The site on this thioredoxin family protein from Actinomycetota poses a mixed chemical problem: charged helical side chains lie beside nonpolar ones, and nearby loops expose backbone groups. A binder must cover the nonpolar surface while replacing the hydrogen bonds that polar groups lose with their water. Every structure and binding outcome here comes from prediction rather than experiment.

Target sequence: MDVELLYFDQCPHWRLADERLREALTAVGRADQSISYVQVDTAEDAAGSGFAGSPTILVNGRDPFRAPGPTPGGLSCRLFSTPNGLAGSPTVEQLSSVLR

Starting antibody Fv: VH: QVQLVQSGAEVKKPGASVKVSCKAFGYTFTDHGMHWVRQAPGQGLEWVGWIYLKRGTTNYAQKFQGRVTMTRDTSISTAYMELSRLRSDDTAVYYCARALLDYIGADIWGQGTMVTVSS VL: DIQMTQSPSSVSASVGDRVTIACRASESVDIYLNWYQQRPGKAPQLLIYAASYLHSGVPSRFSGSGSGTDFTLTINSLQPEDFATYYCQQDNRIPATFGGGTKLEIK

Backbone model:
């Protein structure tokens, strides 16, 4: 399993997502799974990487939270739909569901 | 009732420090971030920084880096902003404000704390 | 830092008027633009977040639009309580900069 966290450092949501991703991996019995961190510094980096705003989490090269519609064309924060409304990161439960 | 209650007005001399408190009521304190925003008399709003209250992780505007420290005490649901090496252009009302979506937005604001810096 | 430019800096209008306030970012902020209302002597209040999402309890006469660099707050059918100062704020990047404000005054 490949797990990547793509992020734009100036949007602080990625720190929340990192915490929740690590918690979710532990909860599904994958505590030893490494996470590849990819800092997105330029619009060119974003365009070539599957980046859909910060944070972007790729599981086996795919974004399981990708919404229909256009991908942001640059350095951007991201909002996620959760059972409790919009948030800056998926919940631990949402992450767990895609990591099993 | 959800609210933020800030500490009282402060008068300081140049070179001093001030520490403003912000106590949260009516919601789970660590589920949110907290912004700090200031407003000089007759002026607009200026973002000072943000703290993630669960972990204490902070981000500051560059102009305050090295002079501002944001902390919290989760046992009493209280956030703090300390600004050091005060100068006259730090005279402002300082607001704490709860982040609506972790960082995005500011939906609940404290009443503000006037900090006056004068010789 | 992203600079946020509001226009106009002030506007005079009558109750019942439609008013638009513009906010321009120096770089794209995608949809991450908020609008706040501040009455004299009071803390700001959130009106709109993420360009167009109306915050809970805000009257439907307020609406926001735009993405990227150009954003608009619209107030349809002004009410007496709408005479205040309005601020935009981007929160796509640290620091989460505000516009200079637009004062809405009674004509």
């Amino acid at each position: 399993m490949d797990v990547e966290l793509l992020y734009f450092d100036q949007c602080p949501h990625w720190r929340l997502a990192d915490e929740r991703l690590r918690e979710a991996l532990t909860a599904v019995g994958r505590a030893d799974q490494s996470i590849s961190y990819v800092q997105v510094d330029t619009a060119e980096d974003a365009a070539g990487s599957g980046f859909a705003g910060s944070p972007t989490i790729l599981v086996n090269g795919r974004d399981p939270f990708r919404a229909p519609g256009p991908t942001p064309g640059g350095l951007s924060c991201r909002l996620f739909s959760t059972p409790n409304g919009l948030a800056g990161s998926p919940t631990v439960e949402q992450l767990s569901s895609v990591l099993r | 009732q959800v609210q933020l209650v800030q500490s009282g007005a402060e008068v300081k001399k140049p070179g001093a420090s001030v520490k403003v408190s912000c106590k949260a009521f009516g919601y789970t304190f660590t589920d949110h971030g907290m912004h700090w925003v200031r407003q000089a008399p007759g002026q607009g709003l200026e973002w000072v920084g943000w703290i993630y209250l669960k972990r204490g992780t902070t981000n500051y505007a560059q102009k305050f880096q090295g002079r501002v420290t944001m902390t919290r005490d989760t046992s009493i649901s209280t956030a703090y902003m300390e600004l050091s090496r005060l100068r006259s252009d730090d005279t402002a009302v300082y607001y704490c404000a709860r982040a609506l979506l972790d960082y995005i937005g500011a939906d609940i604001w404290g009443q503000g704390t006037m900090v006056t810096v004068s010789s | 830092d992203i600079q946020m430019t509001q226009s106009p800096s002030s506007v005079s209008a009558s109750v019942g008027d439609r008013v638009t306030i513009a906010c321009r970012a120096s770089e794209s902020v995608d949809i991450y633009l908020n609008w706040y209302q501040q009455r004299p002597g009071k803390a700001p209040q959130l009106l709109i977040y993420a360009a167009s999402y109306l915050h809970s309890g805000v009257p439907s006469r307020f609406s926001g639009s735009g993405s990227g660099t150009d954003f608009t707050l619209t107030i349809n059918s002004l009410q007496p309580e709408d005479f205040a100062t309005y601020y935009c704020q981007q929160d796509n990047r640290i620091p989460a900069t505000f516009g200079g404000g637009t004062k809405l005054e009674i004509k």

Numbering is sequential along each chain, and residues without a heavy-chain or light-chain label belong to the target. Each candidate is built on and compared with the template, the best design so far.

## Candidate 1

Heavy-chain p.Arg55Lys/light-chain p.Arg93Lys is judged about equivalent in predicted binding, and the template stays. The heavy-chain lysine still touches Glu19 but loses arginine's salt bridge. The light-chain lysine keeps Phe8 and adds Gln10, possibly compensating.

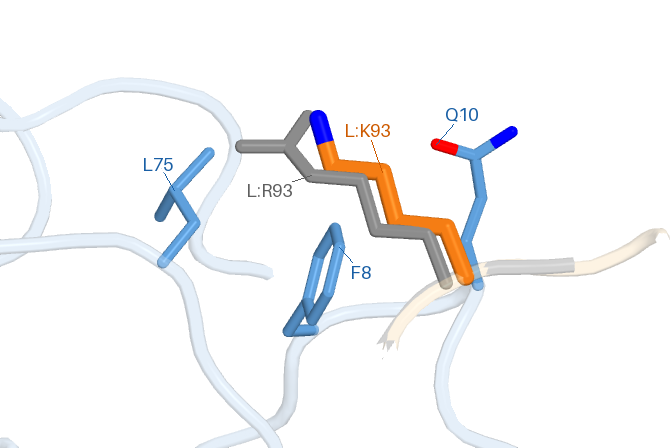
Light-chain p.Arg93Lys near Phe8, Gln10 and Leu75, with the old side chain gray, the new orange and target residues blue. The close-ups each come from a single predicted structure, whose polar contacts are dashed; only those that persist from model to model count as bonds in the text.

## Candidate 2

Swapping in heavy-chain p.Tyr52Glu/p.Tyr103Asn is predicted to leave a far weaker binder. In the template, heavy-chain Tyr52 rests against Leu16 and hydrogen-bonds to Glu19, while heavy-chain Tyr103 covers Pro12 and His13. No reliable pose emerges, so lost ring packing and repulsion from Glu19 are only plausible causes.

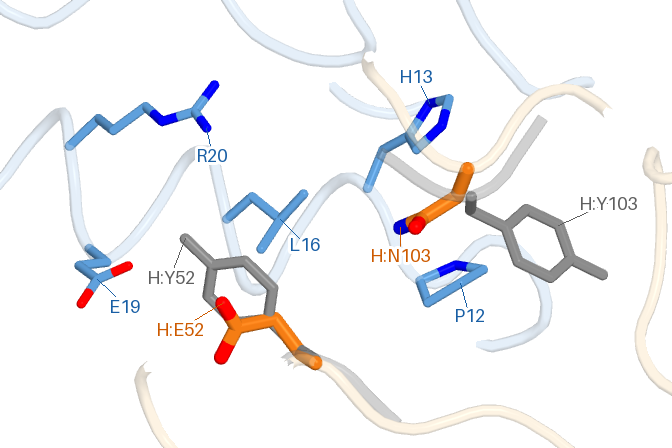
Heavy-chain p.Tyr52Glu/p.Tyr103Asn laid onto the template's pose, with Pro12, His13, Leu16, Glu19 and Arg20.

## Candidate 3

With light-chain p.Tyr32Met/p.Arg93Leu, modelled binding gets much worse. Light-chain Tyr32 normally lies along Cys77, Arg78 and Leu79, bonding to that loop's backbone, and light-chain Arg93 touches Phe8. The candidate cannot be placed confidently, but flexible methionine may substitute poorly for a flat ring.

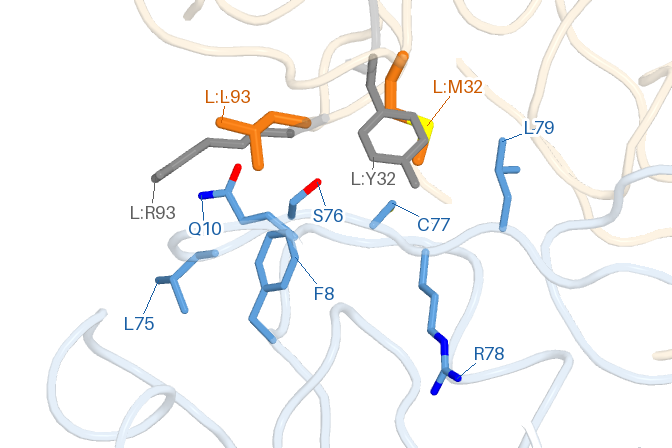
Light-chain p.Tyr32Met/p.Arg93Leu with Phe8, Gln10 and Leu75 through Leu79.

## Candidate 4

Heavy-chain p.Tyr103Leu/light-chain p.Tyr32Phe is a predicted improvement and becomes the template. The leucine retains Pro12 and His13, reaches Leu16 and bonds to His13 through its backbone. The phenylalanine preserves packing from Cys77 to Leu79 without tyrosine's hydrogen bonds, suggesting that the hydroxyl is dispensable. Heavy-chain Asp102 also gains contact with His13 and a bond to the Ser89 backbone. Neither mutation can be credited alone.

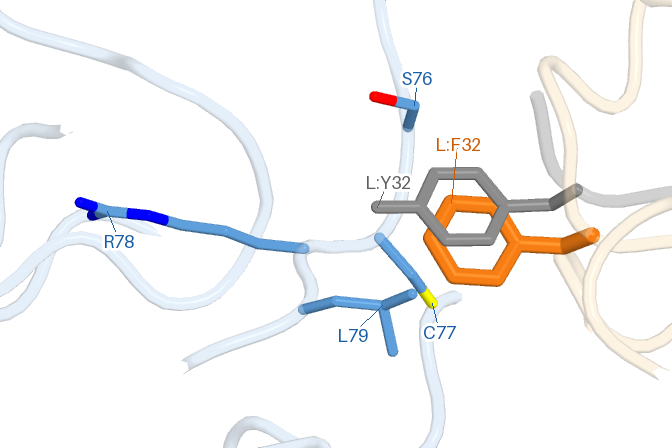
Light-chain p.Tyr32Phe beside Ser76, Cys77, Arg78 and Leu79.

## Candidate 5

Once light-chain p.Phe32Leu/p.Ile94Gln is introduced, binding is expected to decrease sharply. Leucine holds Cys77 and Leu79 but misses Arg78, perhaps for want of a broad ring face. Glutamine preserves the Pro12 contact and the backbone bond with Gln10. Elsewhere, heavy-chain Leu103 loses its bond to His13.

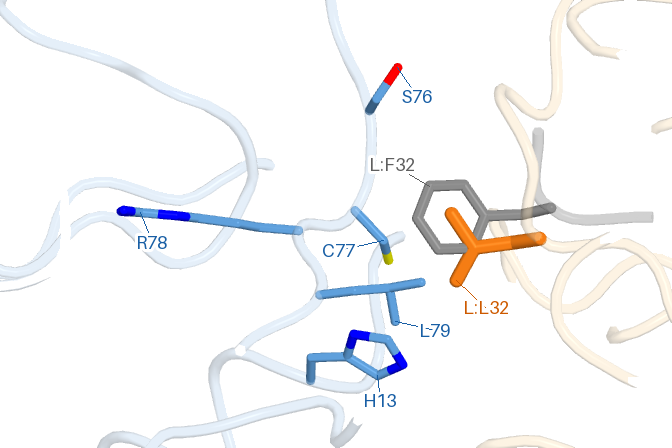
Light-chain p.Phe32Leu with His13 and Ser76 through Leu79.

## Candidate 6

If the binder acquires heavy-chain p.Arg55Lys/light-chain p.Arg93Ile, the complex is predicted to be far less stable. The contacts do not explain this: lysine still meets Glu19, and isoleucine still meets Phe8 and Gln10. The same heavy-chain lysine is tolerated in candidate 1, which casts suspicion on isoleucine, although the templates differ.

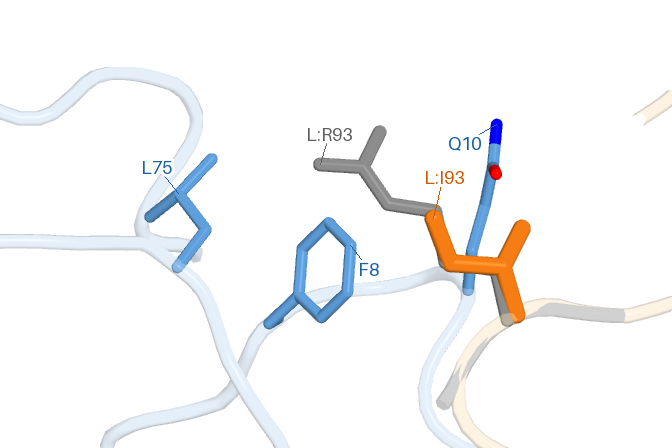
Light-chain p.Arg93Ile near Phe8, Gln10 and Leu75.

## Candidate 7

Heavy-chain p.Thr57Pro/light-chain p.Arg93Leu is judged far worse in computed binding and yields no dependable pose. Proline lacks the hydroxyl of heavy-chain Thr57, a hydrogen-bond partner of Glu19, and may distort the backbone. Leucine replaces an arginine lying against Phe8 and Gln10, where branched aliphatic side chains may fit poorly.

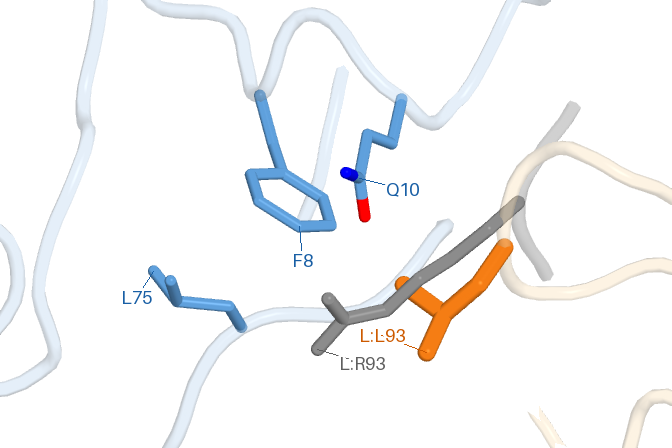
Light-chain p.Arg93Leu with Phe8, Gln10 and Leu75.

## Candidate 8

Swapping in heavy-chain p.Leu103Phe/light-chain p.Phe32Tyr leaves predicted binding about equal, and the template is retained. Phenylalanine keeps Pro12 and the backbone bond to His13 but no longer packs against His13 or Leu16. Tyrosine trades Arg78 contact for a bond to the Cys77 backbone. Both positions appear to tolerate conservative exchanges.

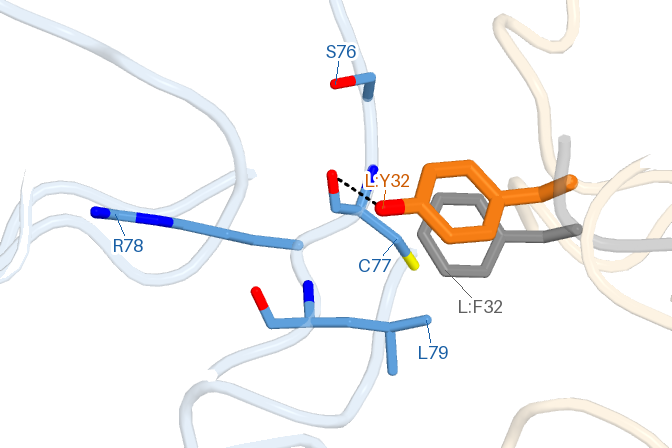
Light-chain p.Phe32Tyr beside Ser76 through Leu79.

## Candidate 9

With light-chain p.Asp30Ser/p.Arg93Met, modelled binding gets better, and both mutations carry forward. Serine hydrogen-bonds to Ser76, which aspartate only touches. Methionine keeps Phe8 and Gln10 and extends to Leu75. A small hydroxyl partner and an unbranched nonpolar chain plausibly suit these loops, though their contributions are not separated.

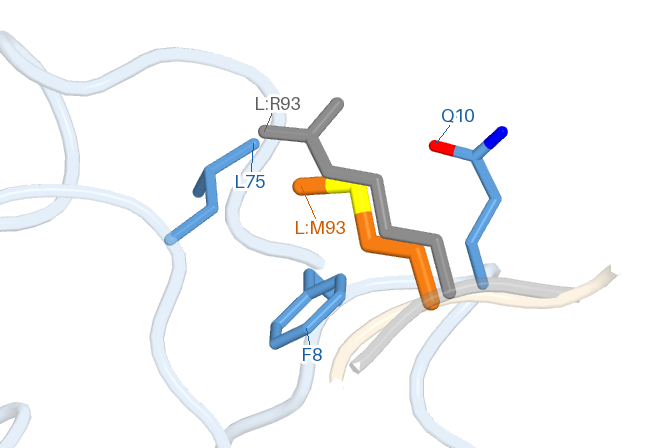
Light-chain p.Arg93Met near Phe8, Gln10 and Leu75.

## Candidate 10

Light-chain p.His55Gln/p.Asp91Ala is a predicted setback. Light-chain position 55 has no persistent target contact in either form, and light-chain position 91 only grazes Pro12, plus Cys77 as alanine. The effect may be indirect, since heavy-chain Asp102 loses its His13 and Ser89 contacts and heavy-chain Leu103 its bond to His13.

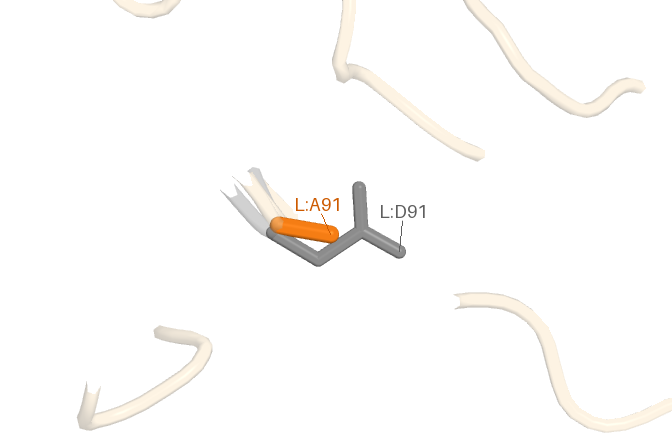
Light-chain p.Asp91Ala, with no target residue close enough to draw.

## Candidate 11

Once heavy-chain p.Arg55Tyr/light-chain p.Met93Tyr is introduced, binding is expected to increase, making this the template. Where arginine touches only Glu19, the heavy-chain tyrosine spans Leu16, Glu19 and Arg20 and hydrogen-bonds to Glu23. A ring with a polar tip seems suited to this mixed helical face. The light-chain tyrosine keeps Phe8 and Gln10 but releases Leu75. Either mutation may contribute to the gain.

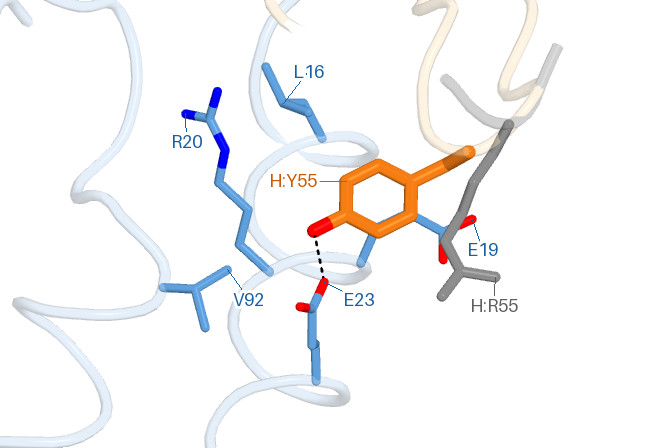
Heavy-chain p.Arg55Tyr with Leu16, Glu19, Arg20, Glu23 and Val92.

## Candidate 12

If the binder acquires heavy-chain p.Asp102Ile/light-chain p.Phe32Ile, the modelled complex is far less stable and its pose shifts. The heavy-chain isoleucine still touches His13 and Leu16 but cannot reproduce aspartate's salt bridge with Arg20 or its bonds to the Gly88 and Ser89 backbone. The light-chain isoleucine retains Leu79 but loses Cys77 and Arg78.

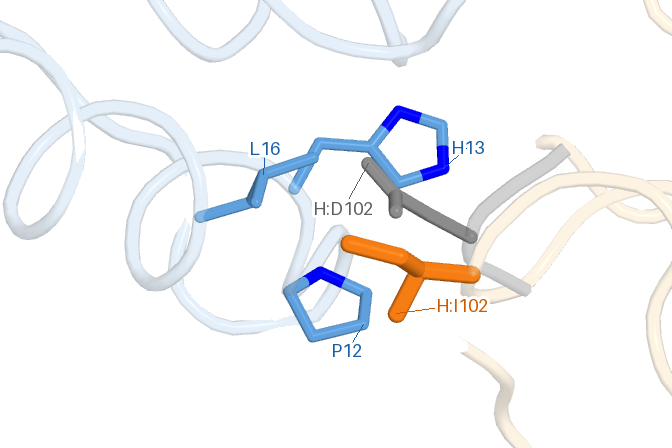
Heavy-chain p.Asp102Ile near Pro12, His13 and Leu16, with the template laid onto the new pose.

## Candidate 13

Heavy-chain p.Leu103Asn/light-chain p.Phe32Gln is judged much worse in predicted binding. Both amides hydrogen-bond to His13, and asparagine also bonds to the Pro12 backbone. However, leucine's packing against His13 disappears, as does phenylalanine's against Cys77 and Arg78. The new bonds probably fail to repay the lost packing and the cost of stripping water from the amides.

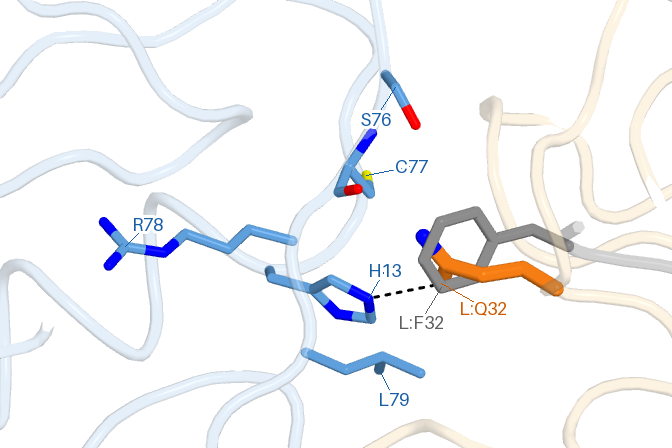
Light-chain p.Phe32Gln with His13 and Ser76 through Leu79.

## Candidate 14

Swapping in heavy-chain p.Tyr55Lys/p.Asp102Leu is predicted to leave a much weaker binder. Lysine merely brushes Glu19, giving up tyrosine's broad helical contact. Leucine keeps only His13 and forfeits the polar links to Arg20, Gly88 and Ser89. As in candidate 12, nonpolar bulk seems unable to replace the carboxylate.

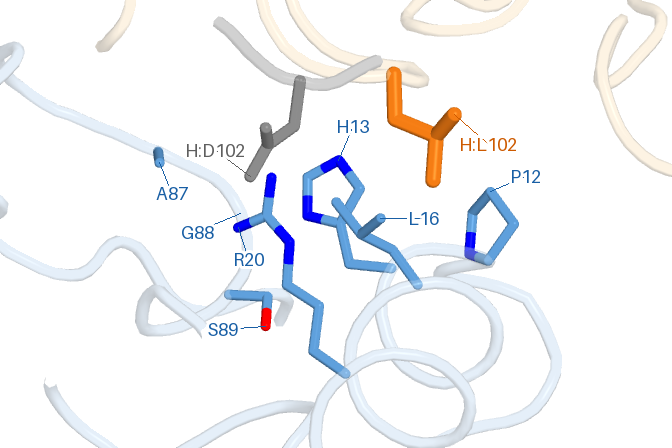
Heavy-chain p.Asp102Leu with His13, Leu16, Arg20, Gly88 and Ser89.

## Candidate 15

With light-chain p.Ser30Gln/p.Asn92His, computed binding gets far worse. Glutamine touches Ser76 without serine's hydrogen bond. Histidine lies against Ser76 and Cys77 and keeps asparagine's bond to the Cys77 backbone, but loses that to Leu75. The larger side chains may miss the geometry this loop requires.

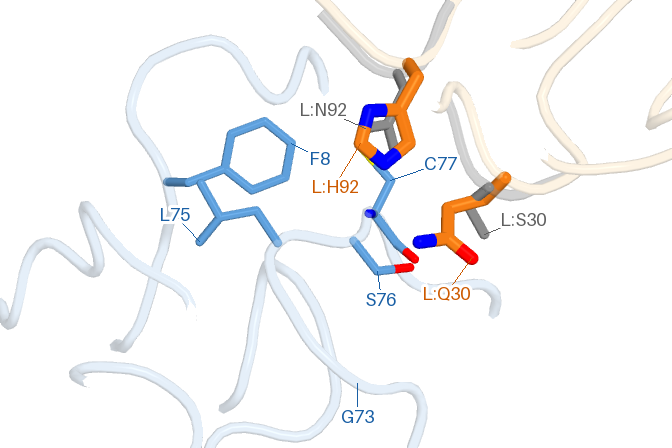
Light-chain p.Ser30Gln/p.Asn92His with Phe8, Gly73, Leu75, Ser76 and Cys77.

## Candidate 16

Heavy-chain p.Leu103Thr/light-chain p.Ile94Asn is expected to be a setback. Threonine adds a hydrogen bond to His13 but loses leucine's contact with Pro12. Asparagine keeps Pro12 and the backbone pairing with Gln10, while a further bond to Gln10 disappears. Reduced nonpolar cover around Pro12 is a plausible cause.

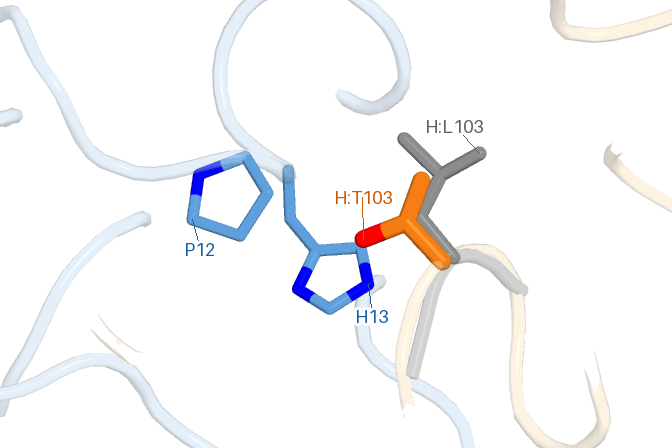
Heavy-chain p.Leu103Thr beside Pro12 and His13.

## What the predictions favor

Candidate 11 is the best design overall, with a confidently modelled interface and far better predicted binding than the start. It carries heavy-chain p.Arg55Tyr/p.Tyr103Leu and light-chain p.Asp30Ser/p.Tyr32Phe/p.Arg93Tyr.

Final sequence: VH: QVQLVQSGAEVKKPGASVKVSCKAFGYTFTDHGMHWVRQAPGQGLEWVGWIYLKYGTTNYAQKFQGRVTMTRDTSISTAYMELSRLRSDDTAVYYCARALLDLIGADIWGQGTMVTVSS VL: DIQMTQSPSSVSASVGDRVTIACRASESVSIFLNWYQQRPGKAPQLLIYAASYLHSGVPSRFSGSGSGTDFTLTINSLQPEDFATYYCQQDNYIPATFGGGTKLEIK

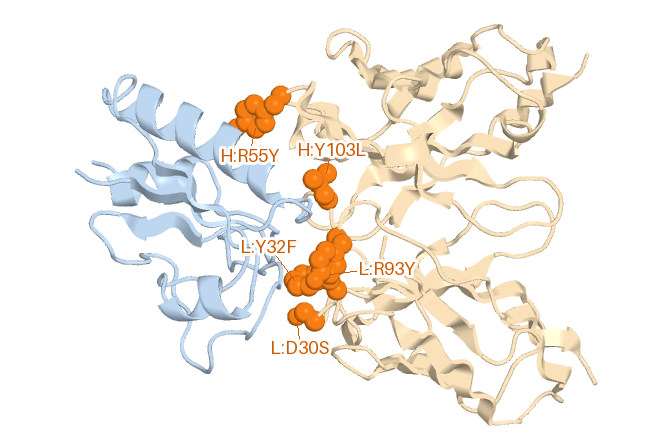
The final complex, with the target pale blue, the binder pale orange and side chains that differ from the start as orange spheres.

Because mutations come in pairs, individual preferences remain inferences. In the heavy chain, the predictions favor tyrosine at position 55 across the helix, aspartate at 102 for Arg20 and the Gly88 and Ser89 backbone, and leucine or phenylalanine at 103 over Pro12.

In the light chain, they favor an aromatic ring at position 32 along Cys77 to Leu79, with serine at 30 and asparagine at 92 hydrogen-bonding to the same loop. Tyrosine or methionine suits light-chain position 93 beside Phe8, and light-chain Ile94 covers Pro12 while its backbone pairs with Gln10.

The changes to avoid are those that accompany predicted losses: a nonaromatic residue at light-chain 32, leucine or isoleucine at light-chain 93 or heavy-chain 102, and small polar residues at heavy-chain 103, even when they add hydrogen bonds.